User: The target is a Crp-like transcriptional regulator from Lactobacillaceae: MAHTQHQHSLTRELACINQVPIFQHLSDEQKVSVAQVTRPVHAAKGETVFAMGEVSQTLYIVNTGQVRLYHLAADGHEQVLRVLNPGDFVGETALFTDEIHASFAAATQTGELCTISRAALTALVKTLPPVALALLQALADRLKTAERQATLLAIPDALPRLAGYLQAISGRQAITLTLPMSKQDLAAYLGMTPESLSRKLRQLAKAGIIETVGRRQIGIIAPEKLAELAPE

The starting design is a 74-residue minibinder: MLDKDVFYKDDDNFYIIFIDEDDEIVATAEASKGDNGEKSAYVRFYFKNYPDFLDKVESMSDEELYDYLFELAQ

Modelled complex:
């Protein structure tokens, strides 16, 4: 009864599985089982991964590249909700209900996604309790991040919003950090225009609070001064 | 004379903000390259107090402007 399935060559799937925290505690044997229900999908820059209103039936894991989740505001501007880097995932709500996607997802960098169907994910959660616990931790972390973003977006002035964001991702330390998203996506994430973000970054740099090092790198020079600008 | 701040969407698609020493935005530029390699670009001026830059930009085709902006974004 042996037939050629996918030849047990699961290198791409295992690389993806090894990156994502919800599977990190599984044995090598268990990871192979997950990889067998995992399908690689190519996503070219600009491609839609899913659209708002579509039925959510699939867990998406970013193996390589980058995906952004966004909502279209009433004025047509994009509000970035999250940017997914390698190891991040979305679509786990398929475990709970037949929900529709409340946002759009599109690739911002060409790469590969790994997908797991609702049925397969449900089976994994039922048979591998560490996966369920890891999902709860990931969801708790996302909730915390989403609440922080909501708090920042409620602040009318762009400078305190930017300062609060930088404080949060720097851990209040004088470090050089890599932004998890482009400056264009960061502006949309913080609910400001590229022009406003540019002005505020320059204002912080002129004050000696930060330095801009590269396309996505910012050095935090004076974290105490940054904290004075951030909301409490 | 004009500083710039570059907002990359990716290596081929970007937005440039041109700023004077008083942090006033003089112009913005958008540069795009489609999947078929077709180049497009345009520049919006808020102030016309840099006439050499203005004249240069307005004399260029879309492809010339894209290439010029690409070099400036380096």
């Amino acid at each position: 009864m042996a037939h050629t399935q996918h030849q047990h060559s699961l290198t791409r799937e295992l690389a993806c599985i090894n990156q994502v925290p919800i599977f990190q505690h599984l044995s090598d044997e268990q990871k192979v089982s997950v990889a067998q229900v995992t399908r690689p999908v190519h996503a070219a820059k600009g491609e839609t991964v899913f659209a708002m209103g579509e039925v959510s039936q699939t867990l998406y894991i970013v193996n390589t590249g980058q995906v952004r989740l966004y909502h279209l505001a009433a004025d047509g501007h994009e509000q970035v909700l999250r940017v997914l880097n390698p190891g991040d995932f979305v679509g786990e709500t398929a475990l709970f209900t037949d929900e529709i996607h409340a946002s759009f997802a599109a690739a911002t960098q060409t790469g590969e996604l790994c997908t797991i169907s609702r049925a397969a994910l449900t089976a994994l959660v039922k048979t591998l309790p560490p996966v369920a616990l890891a999902l709860l931790q990931a969801l708790a972390d996302r909730l915390k991040t989403a609440e922080r973003q909501a708090t920042l977006l409620a602040i009318p002035d762009a400078l305190p919003r930017l300062a609060g964001y930088l404080q949060a991702i720097s851990g209040r330390q004088a470090i050089t950090l890599t932004l998890p998203m482009s400056k264009q996506d960061l502006a949309a994430y913080l609910g400001m225009t590229p022009e406003s973000l540019s002005r505020k970054l320059r204002q912080l740099a002129k004050a000696g609070i930060i330095e801009t090092v590269g396309r996505r790198q910012i050095g935090i020079i004076a974290p105490e001064k940054l904290a004075e600008l951030a909301p409490e | 004379m004009l500083d710039k701040d570059v907002f990359y969407k990716d290596d081929d698609n970007f937005y440039i903000i041109f700023i004077d020493e008083d942090d006033e935005i003089v112009a913005t530029a958008e540069a795009s390259k489609g999947d078929n390699g077709e180049k497009s670009a345009y520049v919006r001026f808020y102030f016309k107090n840099y006439p050499d830059f203005l004249d240069k930009v307005e004399s260029m085709s879309d492809e010339e402007l894209y290439d010029y902006l690409f070099e400036l974004a380096q």

How does it sit?

Expert: It lays three strands against a largely helical surface. The binder's Phe7, Tyr15, Ile17 and Ile25 cover the target's Pro194, Glu195 and their neighbours, while its aspartates pair with the target's Lys45, Lys183, Arg202, Lys206 and Arg215. All structures and binding effects here are computed and would need experiments to confirm them.

User: With tryptophan in place of Tyr8, how well does it bind?

Expert: Probably less well. Either ring on the first strand rests against the target's Arg215, but the binder's Val6 loses its backbone hydrogen bond to Lys183, which may explain the drop. The starting design remains the parent, the best so far on which each step builds.

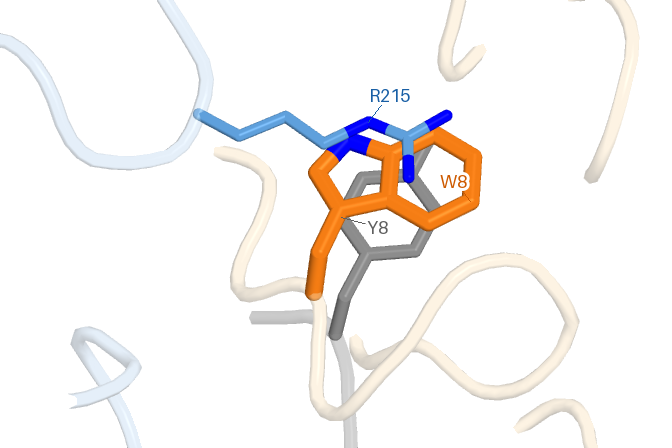
Tryptophan (orange) in place of Tyr8 (gray), beside the target's Arg215 (blue). Dashes in these pictures mark polar contacts in a single prediction; the text counts only contacts that most of the models share.

User: Is leucine in place of Ile17 stronger, weaker or no change?

Expert: Much weaker, by prediction. On the second strand, isoleucine packs against the target's Pro194 and Glu195; with leucine, no reliable binding pose emerges. Isoleucine's branching close to the backbone may suit this strand better.

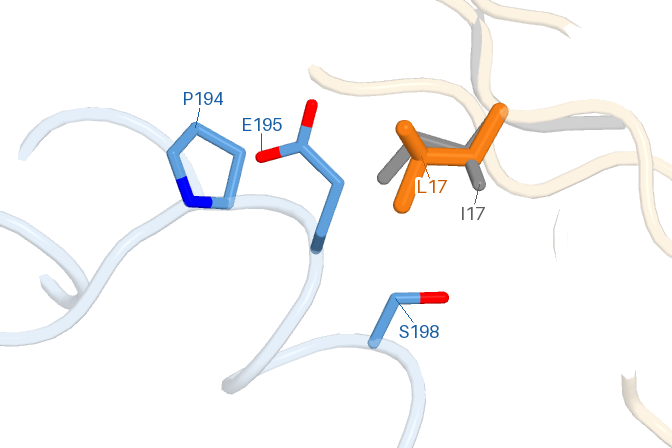
Leucine in place of Ile17, overlaid on the parent's pose near the target's Pro194, Glu195 and Ser198.

User: Is tyrosine in place of Ile19 favourable or unfavourable?

Expert: Favourable, as modelled. Tyrosine keeps this second-strand position's packing against the target's Arg202 and adds hydrogen bonds to Ser198 and the backbone of Arg199. These seem to outweigh losing the binder's Asp5 and Val6 links to Lys183 and its Ile17 contact with Pro194. This becomes the parent.

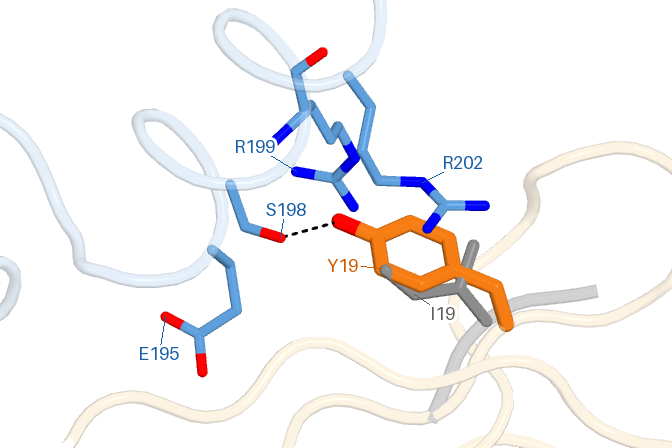
Tyrosine in place of Ile19, with the target's Ser198, Arg199 and Arg202.

User: Does the binder attach better with asparagine in place of Asp10?

Expert: No, it is expected to attach less well. The first-strand aspartate forms a salt bridge with the target's Lys45, whereas neutral asparagine only grazes Lys45, Thr108 and Arg215. The charge appears to matter.

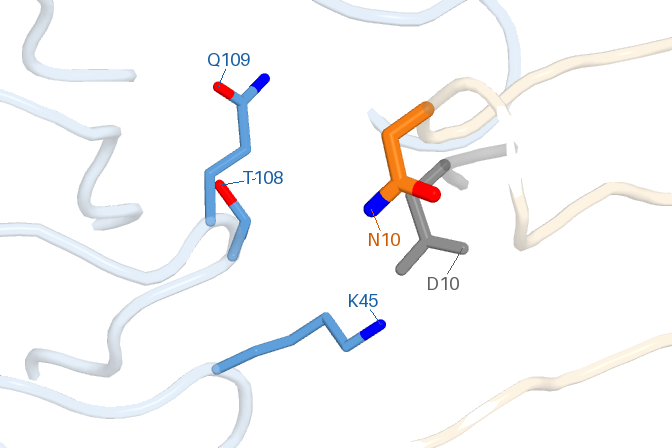
Asparagine in place of Asp10, near the target's Lys45 and Thr108.

User: How does it bind with tyrosine in place of Asp5 and phenylalanine in place of Tyr19?

Expert: Probably far less well, and no convincing pose is found. In the parent, both residues hydrogen-bond to the target's Ser198. Phenylalanine lacks the hydroxyl for that, and tyrosine is much bulkier than aspartate, so either substitution could be responsible.

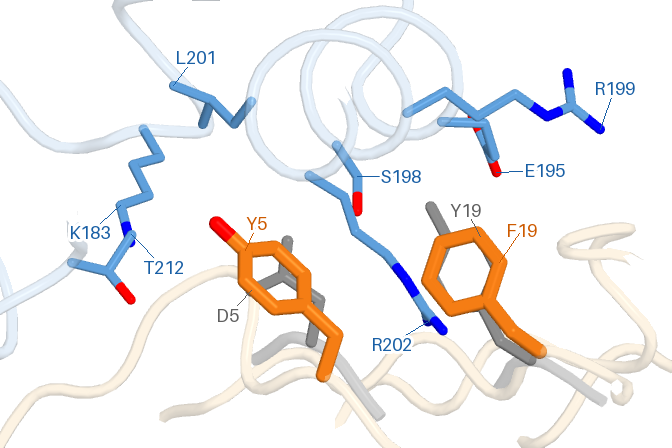
Tyrosine in place of Asp5 and phenylalanine in place of Tyr19, near the target's Lys183, Ser198 and Arg202.

User: Stronger, weaker or unchanged: glutamate in place of Asp3, with arginine in place of Tyr8?

Expert: A much weaker binder is predicted. Glutamate preserves the first strand's salt bridge to the target's Arg202, and the binder's Asp5 and Val6 regain their links to Lys183. However, the new arginine lies against the target's Arg215. Repulsion is plausible, though this step cannot separate the two substitutions.

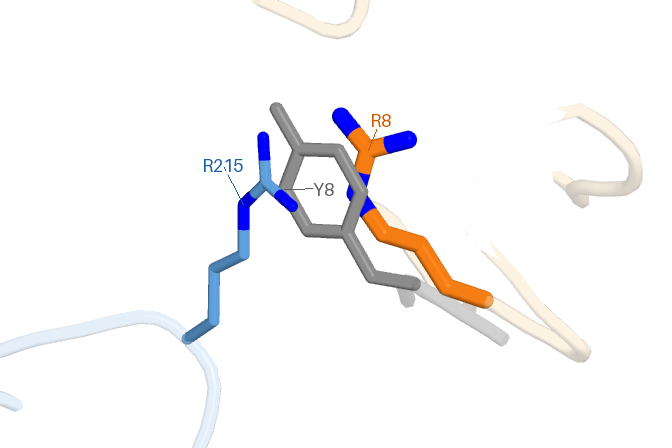
Arginine in place of Tyr8, beside the target's Arg215.

User: Is lysine in place of Tyr8 favourable or unfavourable?

Expert: Strongly unfavourable in the prediction. A positive charge again replaces the ring beside the target's Arg215, this time as the only substitution, which supports the repulsion reading. The binder's Asp5 regains its salt bridge to Lys183, while its Thr28 loses contact with Glu195.

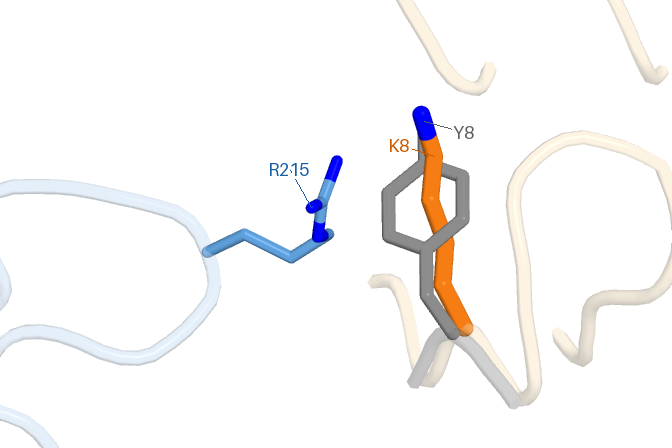
Lysine in place of Tyr8, beside the target's Arg215.

User: Does leucine in place of Asp11 improve attachment?

Expert: No, the computed attachment is weaker. This loop aspartate pairs with the target's Arg215. Leucine has no charge to offer and hardly reaches it, so the lost salt bridge is the likely cost.

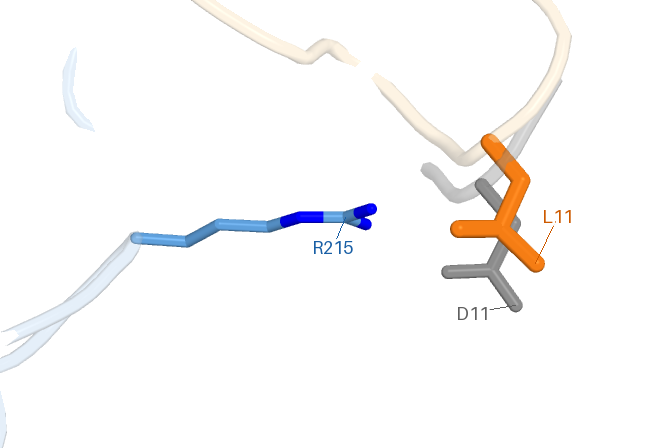
Leucine in place of Asp11, near the target's Arg215.

User: How well does it bind with leucine in place of Lys9?

Expert: Probably about as well as before. Both side chains pack from the first strand against the target's Gln184, suggesting that lysine's charge adds little. The parent keeps Lys9.

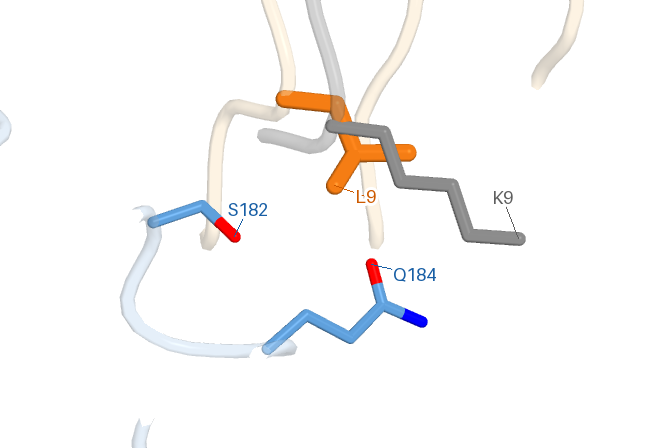
Leucine in place of Lys9, with the target's Ser182 and Gln184.

User: Which is glutamate in place of Ile25: stronger, weaker or no change?

Expert: Predicted to be much weaker. Isoleucine on the third strand lies against the target's Glu195 and Arg199, while the variant has no dependable pose. Glutamate may give up useful nonpolar packing and repel Glu195.

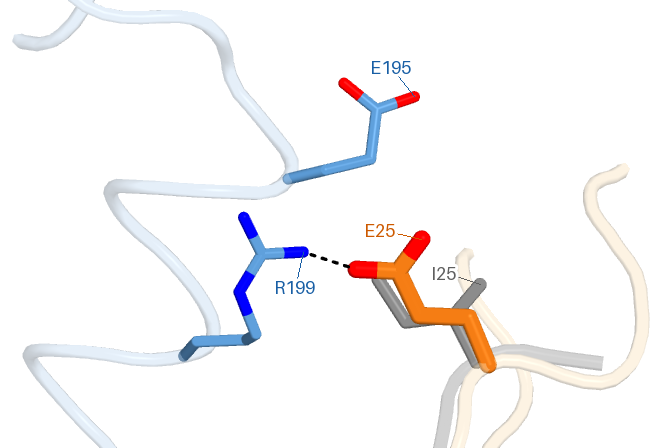
Glutamate in place of Ile25, near the target's Glu195 and Arg199.

User: On the current parent, is tryptophan in place of Tyr8 favourable or unfavourable?

Expert: Favourable this time, by prediction, and it joins Tyr19 in the parent. The ring still packs against the target's Arg215, so the contacts do not explain the gain. One possibility is that the Val6 hydrogen bond it cost the binder earlier is already gone, letting the broader ring pay off.

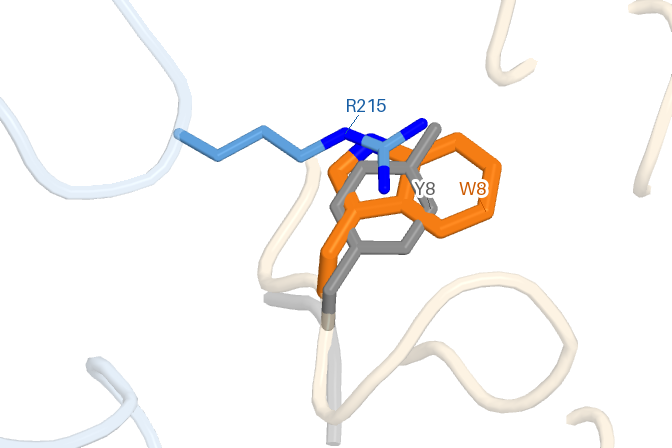
Tryptophan in place of Tyr8, beside the target's Arg215.

User: Does it attach better with tyrosine in place of Asn13 and phenylalanine in place of Tyr19?

Expert: No, it is expected to attach far less well, with no credible pose. The second strand's Asn13 only brushes the target's Lys45, whereas Tyr19 hydrogen-bonds to Ser198 and the Arg199 backbone. Both pairs containing Phe19 fare badly, which points to the missing hydroxyl without isolating it.

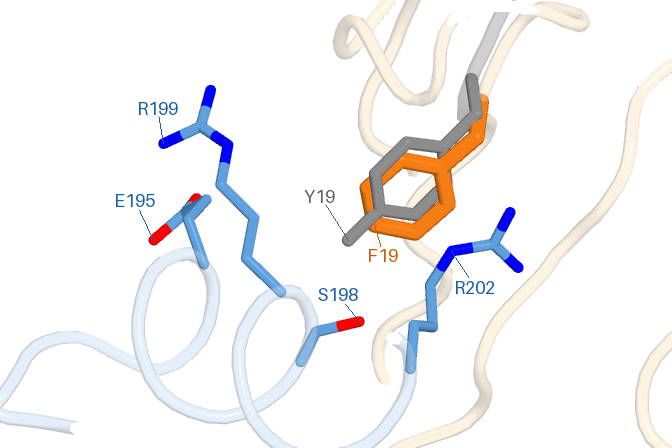
Phenylalanine in place of Tyr19, near the target's Ser198, Arg199 and Arg202.

User: How does it bind with histidine in place of Thr28?

Expert: Probably far less well. Threonine on the third strand packs against the target's Glu195. Histidine hydrogen-bonds to it instead, and the binder's Ile17 gains contact with it too. These contacts do not account for the drop; perhaps the ring is too bulky.

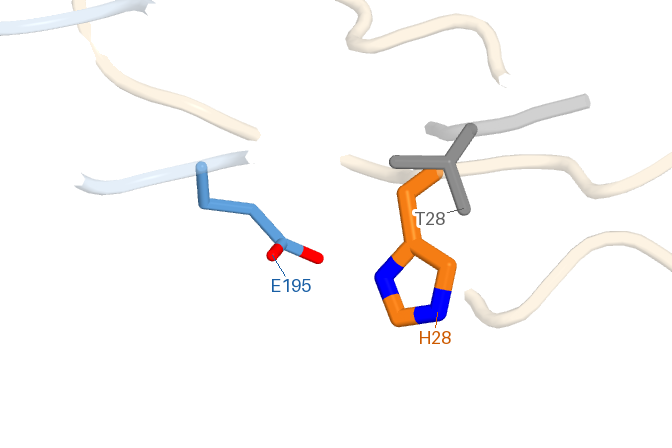
Histidine in place of Thr28, beside the target's Glu195.

User: Stronger, weaker or unchanged: asparagine in place of Asp3, with lysine in place of Ile25?

Expert: Much weaker in the prediction, and the pose becomes uncertain. Asparagine removes the charge that pairs with the target's Arg202, while lysine puts a positive charge where isoleucine meets Glu195 and Arg199. Either could hurt, although the glutamate result also suggests that position 25 prefers a nonpolar residue.

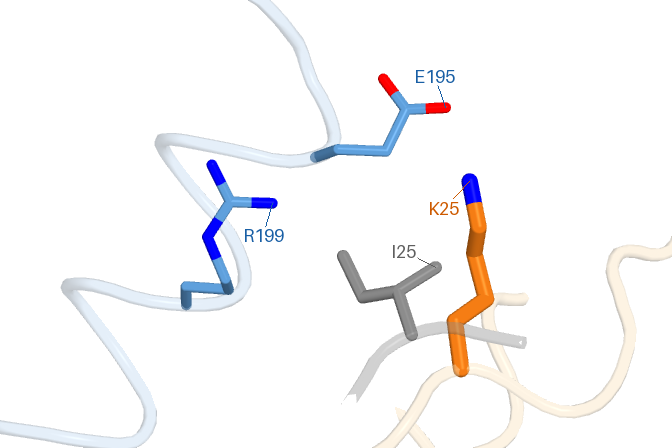
Lysine in place of Ile25, near the target's Glu195 and Arg199.

User: Is phenylalanine in place of Tyr15 favourable or unfavourable?

Expert: Unfavourable, as computed. The second-strand ring still covers the target's Pro194 and Glu195, but loses the hydrogen bond to Glu195 and the contact with Gln184. The hydroxyl evidently contributes.

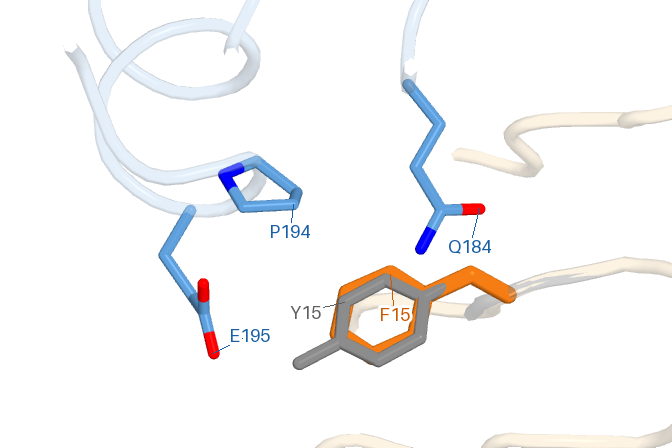
Phenylalanine in place of Tyr15, with the target's Gln184, Pro194 and Glu195.

User: Does it attach better with glutamine in place of Lys9 and serine in place of Thr28?

Expert: Yes, it is predicted to attach better, and both are kept. Where lysine only skims the target, glutamine hydrogen-bonds to Ser182 and Asp185 and makes a backbone hydrogen bond with Arg216. Serine retains the packing on Glu195 and adds a hydrogen bond without histidine's bulk. Elsewhere, the binder's Ile17 gains contact with Glu195, its Glu30 hydrogen-bonds to Gln184, and its Lys33 makes a backbone hydrogen bond with Lys45. Neither substitution can be credited alone.

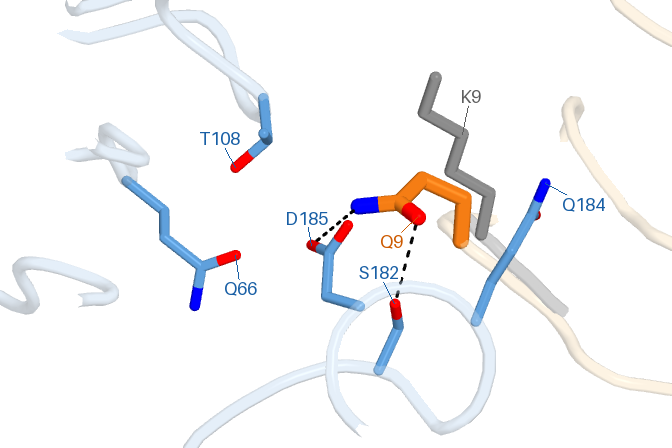
Glutamine in place of Lys9, with the target's Ser182, Gln184 and Asp185.

User: Which design is best overall?

Expert: The one carrying Trp8, Gln9, Tyr19 and Ser28, which has a confidently modelled interface and is predicted to bind far better than the start: MLDKDVFWQDDDNFYIIFYDEDDEIVASAEASKGDNGEKSAYVRFYFKNYPDFLDKVESMSDEELYDYLFELAQ

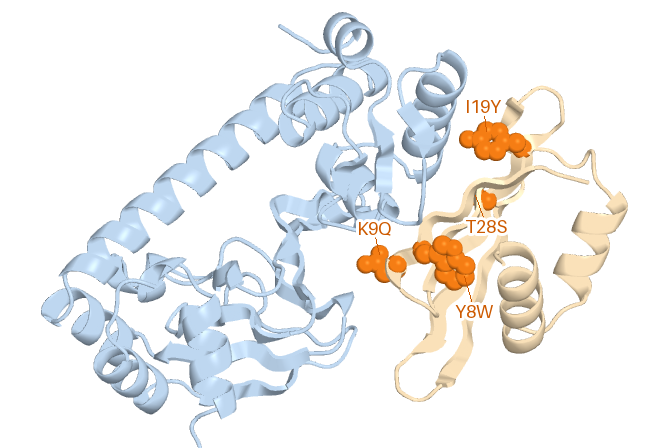
The final complex, with the target pale blue, the binder pale orange and the changed side chains as orange spheres.

User: What does this target want from a binder?

Expert: The predictions favour close packing around the target's Pro194 to Arg202, with isoleucines at binder positions 17 and 25 and tyrosines at 15 and 19 that also make hydrogen bonds. Phe7 packs there too, though it is never varied.

They favour aspartates at 10 and 11, facing the target's Lys45 and Arg215, while Asp3 and Asp23 supply further salt bridges to Arg202. Position 8 suits an aromatic ring, with tryptophan preferred only once Tyr19 is present. Glutamine at 9 and serine at 28 help as a pair.

They argue against positive charge at 8, a charged residue at 25, leucine at 17, histidine at 28, and removing the charges at 10 and 11 or the hydroxyls at 15 and, less certainly, 19.